Engineer: The target is a CdiI immunity protein domain-containing protein from Pseudomonadota, and the binder is a nanobody.

The target sequence is: MSEILEYFFDAYFHQDWREDYASSFKAVEDFAKFESIESKAKLVGALNDLLKKEDLPQNTINKLGGNFKPESEGMEVREWIIRVLEILCR

The starting nanobody is: QVQLVESGGGLVQPGGSLRLSCAASGFTSSGGDMGWFRQDPGKEREFVAALLGFEGTPAYADSVKGRFTISRDNAKNTLYLQMNNPKPEDTAVYYCARLDPRFTVITPESVRYWGQGTQVTVSS

Co-folded model of the target and the binder:
């Protein structure tokens, strides 16, 4: 369990998050904009740790907050994580 | 469904202390996007204290700095407001709030979810 992952999904993918964001990536952009450099580094680290796993179930992200799943945007979970990392590391 | 339930309100003497609690459910993190507001009858709700960002950086209204302390217990998913040395002007309904992290100025418009409120009365 990663505290930064839980915070990220609770704060940016809350139960009404689609009223705030047209896509998951807009939520990621706002995390990068409003949170500290330290918190962004922690999120990058946690996402990279997920990618190191040999078995990463498709529902991994949905279990972290329950309000978003990558397949709702047509993506496998690893693909979504890689694209999130690209945004965070710009 | 996000739900915030305040407790611990009541009557307190000036110079005493009171601790308010807010039990949160419907999310798994009680990180620093939560706070307390208060309201006098006929007035708008005013900011009291918040924990901001993932780090939970505390922020306080000037009127309560040094007297009130905001804290949280992540294991219980509970936010606290410790009210030390309360004054009669602290009499109000106190509301727990889940905040939108995108707001830099904390006003009622930055609140995503409100609790039901708990009355605090500081005797004169």
């Amino acid at each position: 369990m990663s505290e930064i992952l839980e915070y990220f999904f609770d704060a940016y993918f809350h139960q009404d998050w689609r009223e705030d964001y047209a896509s998951s990536f807009k939520a990621v952009e706002d995390f990068a904009k409003f949170e500290s450099i330290e918190s962004k580094a922690k999120l990058v680290g946690a996402l990279n740790d997920l990618l190191k796993k040999e078995d990463l179930p498709q529902n991994t992200i949905n279990k972290l907050g329950g309000n978003f799943k990558p397949e709702s945007e047509g993506m496998e979970v690893r693909e979504w994580i890689i694209r999130v990392l690209e945004i965070l590391c710009r | 469904q996000v739900q915030l339930v305040e407790s611990g309100g009541g009557l307190v003497q000036p110079g005493g202390s009171l601790r308010l609690s807010c039990a949160a459910s419907g999310f798994t993190s009680s990180g620093g996007d939560m706070g307390w507001f208060r309201q006098d009858p006929g007035k708008e709700r005013e900011f009291v204290a918040a924990l901001l960002g993932f780090e939970g950086t505390p922020a306080y209204a000037d009127s309560v700095k040094g007297r009130f302390t905001i804290s949280r217990d992540n294991a219980k998913n509970t936010l606290y407001l410790q009210m030390n040395n309360p004054k009669p002007e602290d009499t109000a309904v106190y509301y727990c709030a889940r905040l939108d992290p995108r707001f830099t100025v904390i006003t009622p418009e930055s609140v995503r979810y409100w609790g039901q409120g708990t009355q605090v009365t500081v005797s004169s």

How does it sit?

Analyst: Every structure and binding effect here is computed, not measured, and numbering runs sequentially along each chain. In CDR1, Phe27, Thr28 and Ser29 gather around target Asp10. In CDR2, Phe54 lies against target Glu3, Ile4, Tyr7 and Ser39, while Glu55 hydrogen-bonds to target Ser36 and Ser39. In CDR3, Pro101 rests on target Tyr12, and Arg102 and Arg112 form salt bridges with target Asp20, which also has the binder's Asp100 nearby. Framework Val2 and CDR3 Tyr113 meet target Gln15.

Engineer: What does Asp33 to Thr do in CDR1?

Analyst: It ranks about level with the start, which remains the incumbent. Asp33 only grazes target Tyr7, and threonine finds no lasting partner. Binder Val2 lets go of target Gln15 and binder Phe54 loses its backbone hydrogen bond to target Glu35, apparently at little cost.

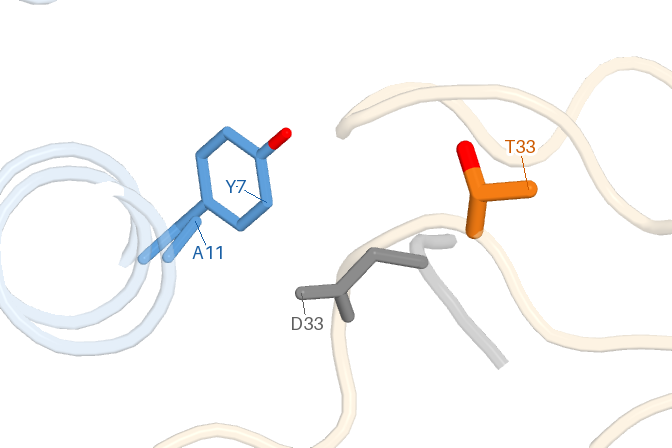
Asp33 to Thr near target Tyr7 and Ala11, with the old side chain gray, the new one orange and target residues blue. In every panel, a dashed line is a polar contact in that particular model; a bond that most other predictions lack is treated as absent in the text.

Engineer: And Arg112 to Thr, in CDR3?

Analyst: That variant ranks far lower. Arginine lies against target His14 and pairs with target Asp20, whereas the threonine variant has no reliable placement. A short, neutral side chain probably cannot replace that long reach to an acid.

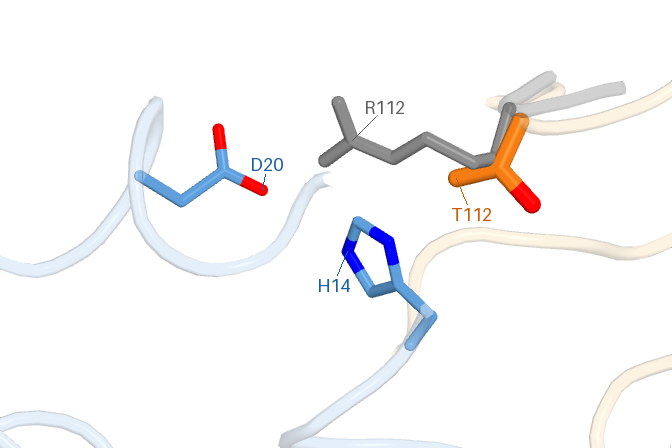
Arg112 to Thr, with target His14 and Asp20.

Engineer: What about Gly31 to Asp in CDR1?

Analyst: It is predicted to weaken binding greatly. Glycine just brushes target Tyr7, and with aspartate the binding mode becomes uncertain. The new negative charge may be unwelcome near the target helix bearing Glu3, Glu6 and Asp10.

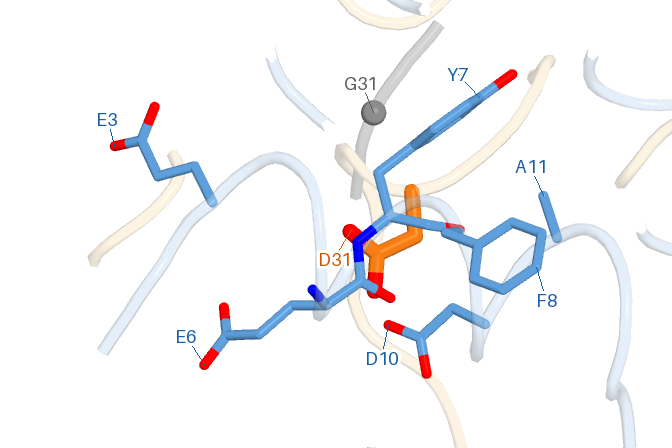
Gly31 to Asp, overlaid on the incumbent's pose, with target Glu3, Glu6, Tyr7 and Asp10.

Engineer: Back in CDR3, how does Arg112 to Ser fare?

Analyst: It ranks worse, though less drastically than threonine. Again no dependable pose replaces the arginine's contacts with target His14 and Asp20. Both small hydroxyl side chains fall short, which suggests that length and positive charge matter here.

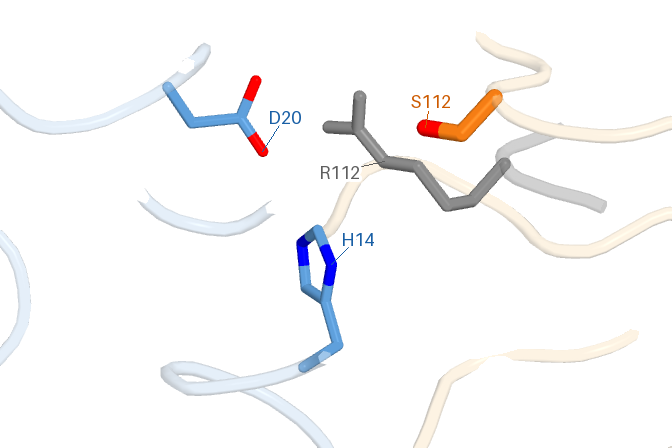
Arg112 to Ser, with target His14 and Asp20.

Engineer: Staying in that loop, what of Asp100 to Tyr?

Analyst: This variant ranks far higher and becomes the incumbent. Aspartate sits close to the like charge of target Asp20; tyrosine instead lies against target His14. Relieving repulsion while adding an aromatic contact plausibly explains the gain. Elsewhere, binder Arg98 gains a salt bridge to target Asp10, and binder Asp33 and Pro101 settle against target Tyr7 and Ala11, respectively. Binder Val2 leaves target Gln15, and binder Thr28 loses its backbone bond to target Asp10.

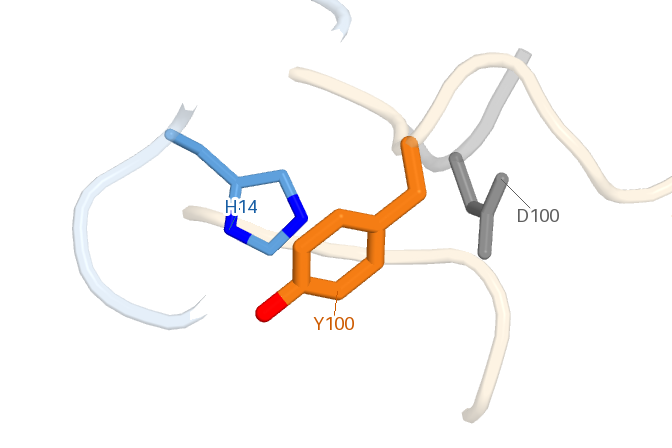
Asp100 to Tyr, with target His14.

Engineer: Does Glu55 to Asp in CDR2 change anything?

Analyst: Predicted binding is essentially unchanged, so Glu55 stays. Both acids hydrogen-bond to target Ser36 and sit near the negative charge of target Glu38. Aspartate also bonds to target Ser39, without evident benefit.

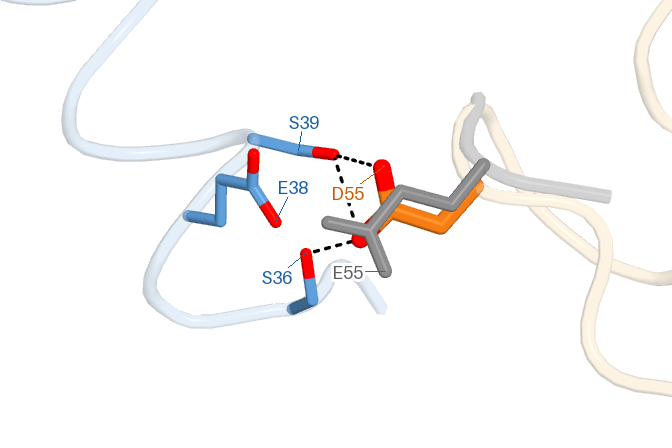
Glu55 to Asp, with target Ser36, Glu38 and Ser39.

Engineer: Take two CDR2 mutations together, Gly53 to Tyr and Phe54 to Val.

Analyst: The pair is expected to make a much weaker binder. In the incumbent, Gly53 skims target Tyr7 and Glu35, and Phe54 covers target Glu3, Ile4, Tyr7 and Ser39. The variant has no convincing pose. Crowding at 53, loss of the ring at 54, or both could be responsible.

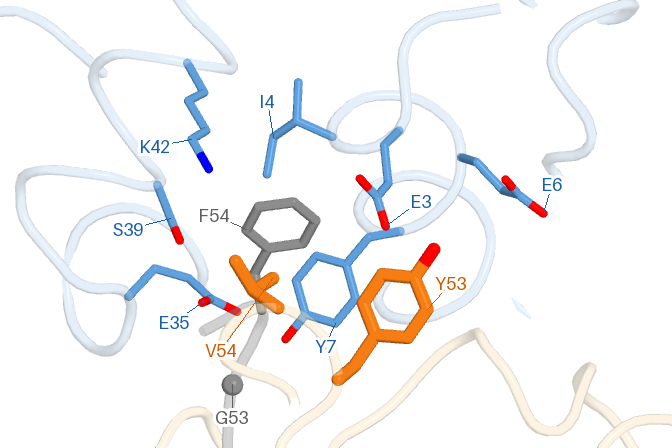
Gly53 to Tyr and Phe54 to Val, with target Glu3, Ile4, Tyr7, Glu35 and Ser39.

Engineer: How about Phe54 to Tyr with Arg102 to Pro, spanning CDR2 and CDR3?

Analyst: That combination ranks better, and both mutations are carried forward. Tyr54 keeps the phenylalanine's packing and its backbone hydrogen bond to target Glu35. Pro102 gives up a salt bridge to target Asp20 but rests against it and target Tyr21, perhaps stiffening the loop too. Binder Phe103 now meets target Phe34, and binder Asp33 no longer sits near the like charge of target Glu35, although binder Arg112 loses contact with target Asp10 and His14. Neither mutation can be credited alone.

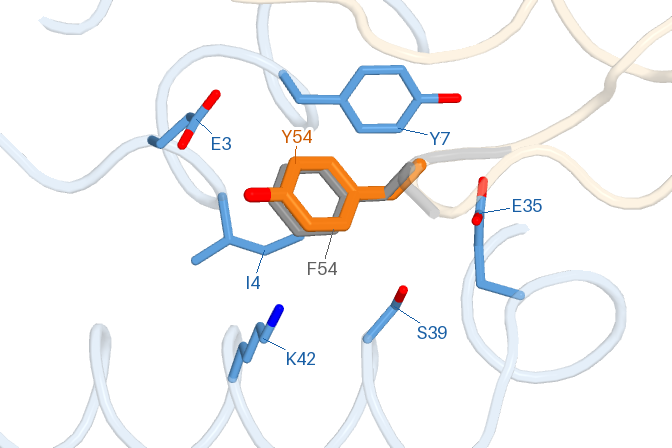
Phe54 to Tyr, with target Glu3, Ile4, Tyr7, Glu35 and Ser39.

Engineer: What happens with Phe103 to Ser in CDR3?

Analyst: The variant ranks lower. Phe103 leans on target Phe34, while serine makes no consistent contact. A small polar group likely leaves that aromatic surface poorly covered.

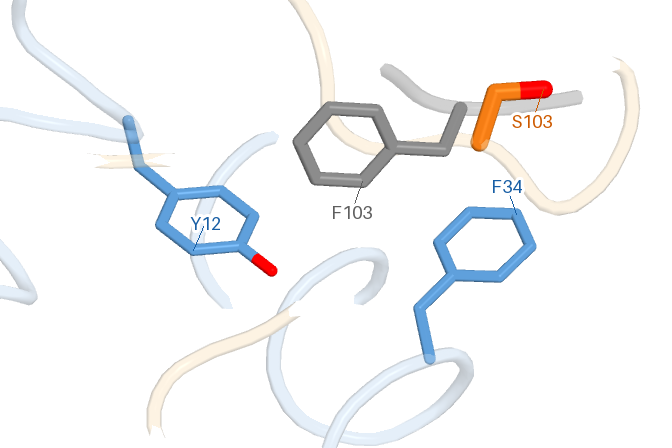
Phe103 to Ser, with target Tyr12 and Phe34.

Engineer: And Ser30 to Gly in CDR1, combined with Pro102 to Thr in CDR3?

Analyst: Together they are predicted to weaken binding sharply. Position 30 stays at the margin of the interface either way, near target Tyr7. Thr102 loses the proline's packing against target Asp20 and Tyr21. That is the clearer loss, but both mutations could also loosen their loops, so the cause remains open.

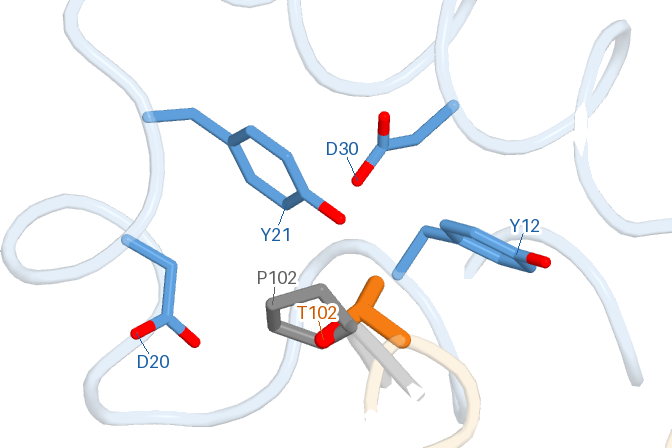
Pro102 to Thr, with target Tyr12, Asp20, Tyr21 and Asp30.

Engineer: What does Arg98 to Pro do at the base of CDR3?

Analyst: Its rank hardly moves, and the incumbent keeps Arg98. The salt bridge to target Asp10 disappears and proline has no stable partner, while binder Pro101 picks up contact with target Asp20. That bridge seems dispensable, or its loss is offset.

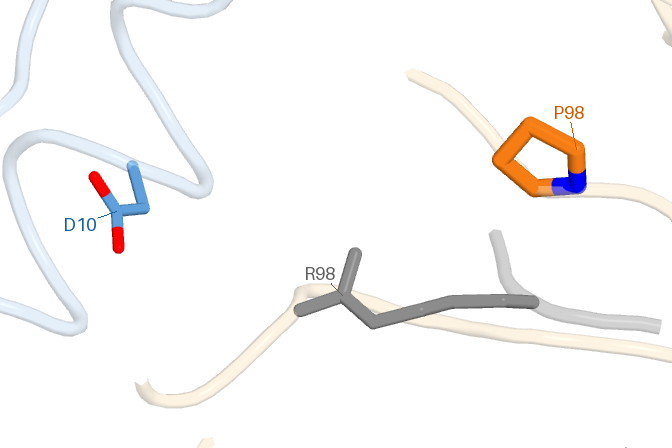
Arg98 to Pro, with target Asp10.

Engineer: Further along CDR3, what about Pro101 to Glu?

Analyst: It ranks far worse. Proline nestles against target Ala11 and Tyr12; glutamate abandons them and lies against target Asp20. Trading a nonpolar fit for neighboring negative charges is a likely reason.

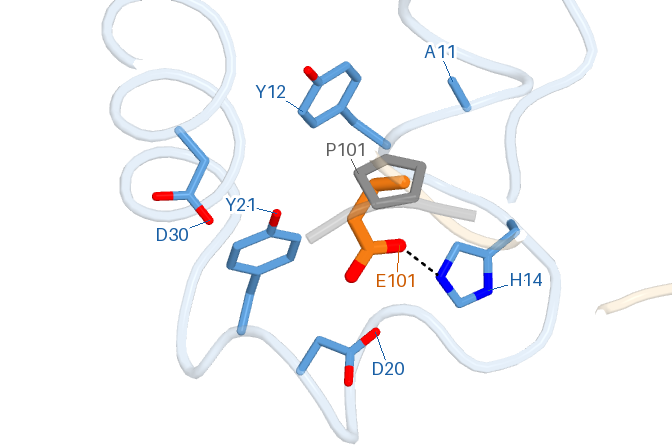
Pro101 to Glu, with target Ala11, Tyr12 and Asp20.

Engineer: In CDR2, how do Tyr54 to Phe and Glu55 to Arg fare together?

Analyst: A much weaker binder is expected. The incumbent has Tyr54 on its patch around target Tyr7 and Glu55 hydrogen-bonded to target Ser39, but the variant cannot be placed with confidence. Earlier designs accommodate Phe54, so suspicion falls on Arg55, though it is not isolated. A positive charge near target Glu38 looks attractive, yet does not rescue this pair.

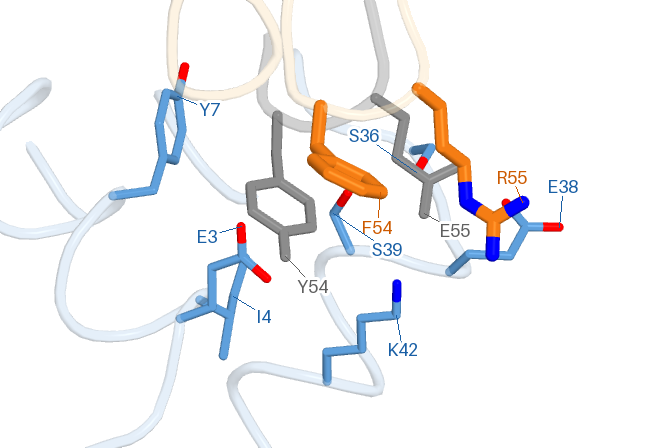
Tyr54 to Phe and Glu55 to Arg, overlaid on the incumbent's pose, with target Ile4, Tyr7, Glu38 and Ser39.

Engineer: What about Gly53 to Val by itself?

Analyst: That ranks far lower, with no trustworthy pose. Gly53 lightly touches target Tyr7, Phe34 and Glu35. As with the earlier variant carrying Tyr53, there may be no room for a side chain, or the loop may need a backbone shape that glycine allows.

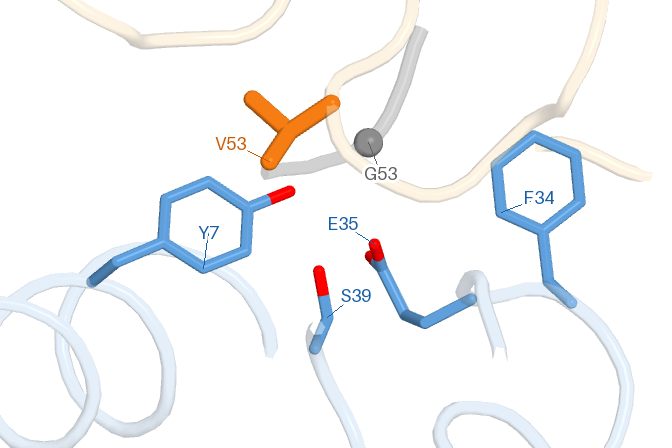
Gly53 to Val, overlaid on the incumbent's pose, with target Tyr7, Phe34 and Glu35.

Engineer: And its neighbor, Leu52 to Asp?

Analyst: The mutation is predicted to weaken binding severely. Leucine presses against target Phe34, and the aspartate variant has no well-defined pose. It would put a charge against a hydrophobic ring, next to target Glu35, which probably suits neither.

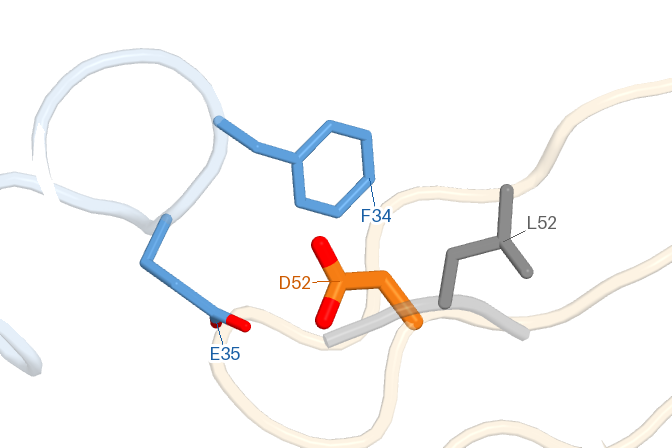
Leu52 to Asp, overlaid on the incumbent's pose, with target Phe34 and Glu35.

Engineer: Returning to CDR1, what does Gly31 to Leu do?

Analyst: It is predicted to strengthen binding, making this the new incumbent. Neither residue holds a lasting target contact, so direct contacts do not explain it. Farther away, binder Tyr100 gains packing against target Ala11, and binder Arg112 gains a salt bridge to target Asp16. The effect may come through loop shape. Leucine's result also suggests that the trouble with Asp31 is charge rather than size.

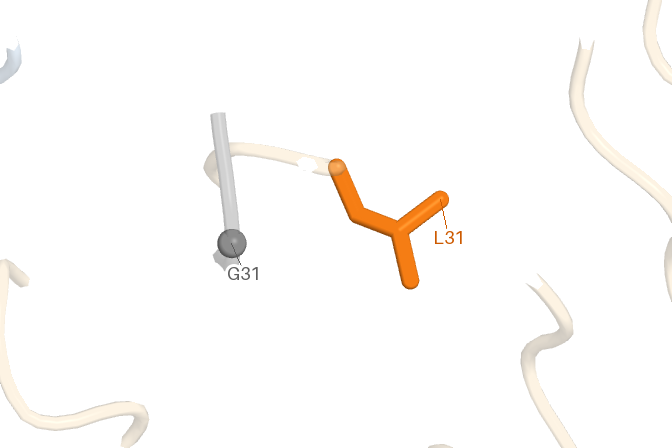
Gly31 to Leu, with the previous binder overlaid on the new pose and no target residue near enough to draw.

Engineer: How about Asp33 to Pro in CDR1 with Phe103 to Ile in CDR3?

Analyst: This pair ranks worse. Asp33 by now both hydrogen-bonds to target Tyr7 and packs against it, whereas proline only brushes Tyr7 and Ala11. Ile103 scarcely reaches target Phe34. Binder Ser29, Leu31 and Tyr54 gain contacts along the target's first helix, seemingly too little to compensate. Either mutation could account for the drop.

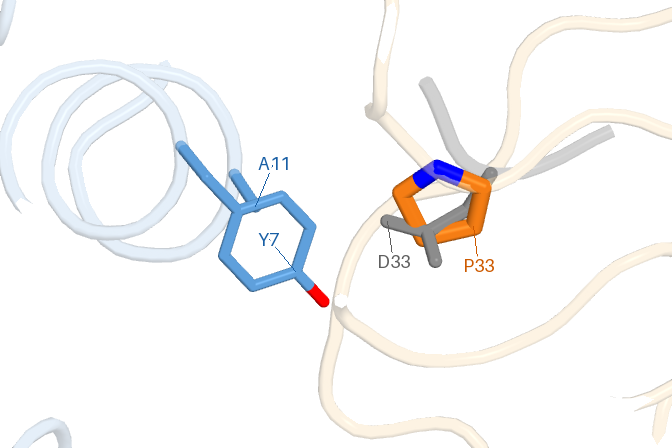
Asp33 to Pro, with target Tyr7 and Ala11.

Engineer: What of Ser29 to Lys in CDR1 with Glu55 to Trp in CDR2?

Analyst: The variant is expected to be a weaker binder. Lys29 merely grazes target Glu6, forming no salt bridge. Trp55 lies against target Glu38 and Lys42 and trades the hydrogen bond to target Ser36 for one to Ser39. Binder Tyr54 shifts from target Ser39 toward Lys42. The bulky ring may disturb its neighbor, but the two mutations cannot be separated.

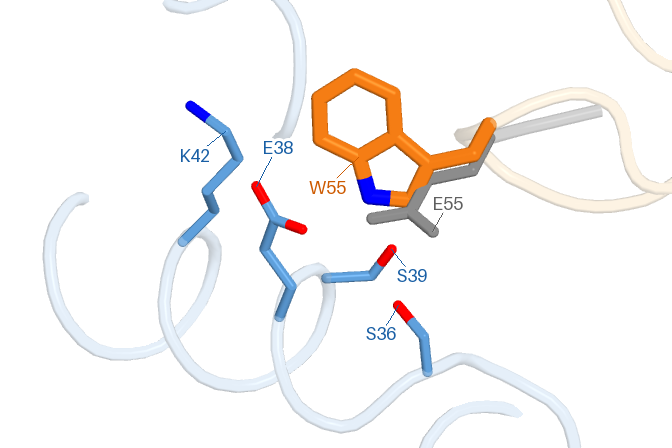
Glu55 to Trp, with target Ser36, Glu38, Ser39 and Lys42.

Engineer: And Pro102 to Asn in CDR3?

Analyst: It ranks lower. Where proline rests on target Asp20, asparagine hydrogen-bonds to target Tyr21 and Asp30 and touches Phe34. Binder Tyr54 gains hydrogen bonds too, but binder Leu52 loses target Phe34, Glu55 loses target Ser36, and Tyr100 loses target Ala11. Binder Asp33 also nears the like charge of target Glu35. Proline may hold an arrangement worth more than the added hydrogen bonds.

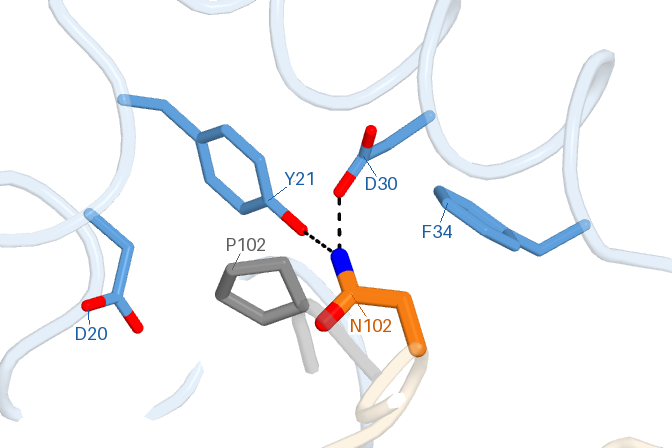
Pro102 to Asn, with target Asp20, Tyr21, Asp30 and Phe34.

Engineer: Which design comes out best overall?

Analyst: The one carrying Gly31 to Leu, Phe54 to Tyr, Asp100 to Tyr and Arg102 to Pro. It ranks far higher than the start, with a confidently predicted interface.

Its sequence is: QVQLVESGGGLVQPGGSLRLSCAASGFTSSLGDMGWFRQDPGKEREFVAALLGYEGTPAYADSVKGRFTISRDNAKNTLYLQMNNPKPEDTAVYYCARLYPPFTVITPESVRYWGQGTQVTVSS

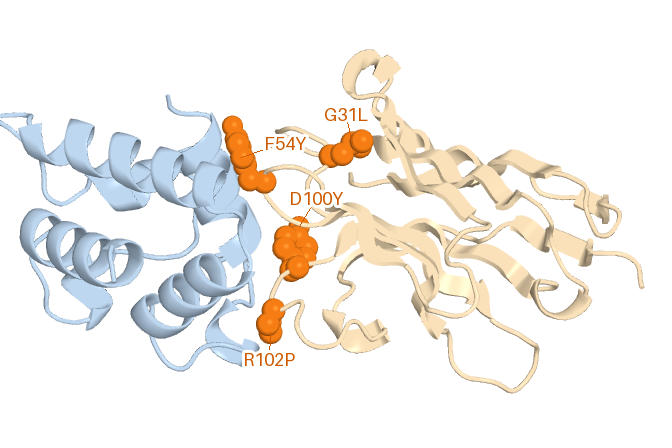
The final complex, with the target pale blue, the binder pale orange and side chains that differ from the start as orange spheres.

Engineer: So what does this target want from a binder?

Analyst: The predictions favor nonpolar and aromatic packing, supported by a well-placed positive charge. In CDR3, that means Tyr100 against target Ala11 and His14, Pro101 against target Ala11 and Tyr12, Pro102 against target Asp20, and Phe103 against target Phe34. Arg112 supplies a long, basic side chain for target Asp16, Glu19 and Asp20, while the bridge from Arg98 to target Asp10 appears optional.

In CDR2, they favor hydrophobic Leu52 on target Phe34, glycine at 53, and an aromatic ring at 54 over target Glu3, Ile4, Tyr7 and Ser39. Either acid serves at 55, bonding to target Ser36. In CDR1, Asp33 engages target Tyr7 in the final design, and leucine is preferred at 31, probably indirectly.

They disfavor acids at binder positions 31, 52, 100 and 101, bulk at 53, and small polar replacements at 103 and 112. Extra hydrogen bonds are not expected to help when they come at the cost of the surrounding packing.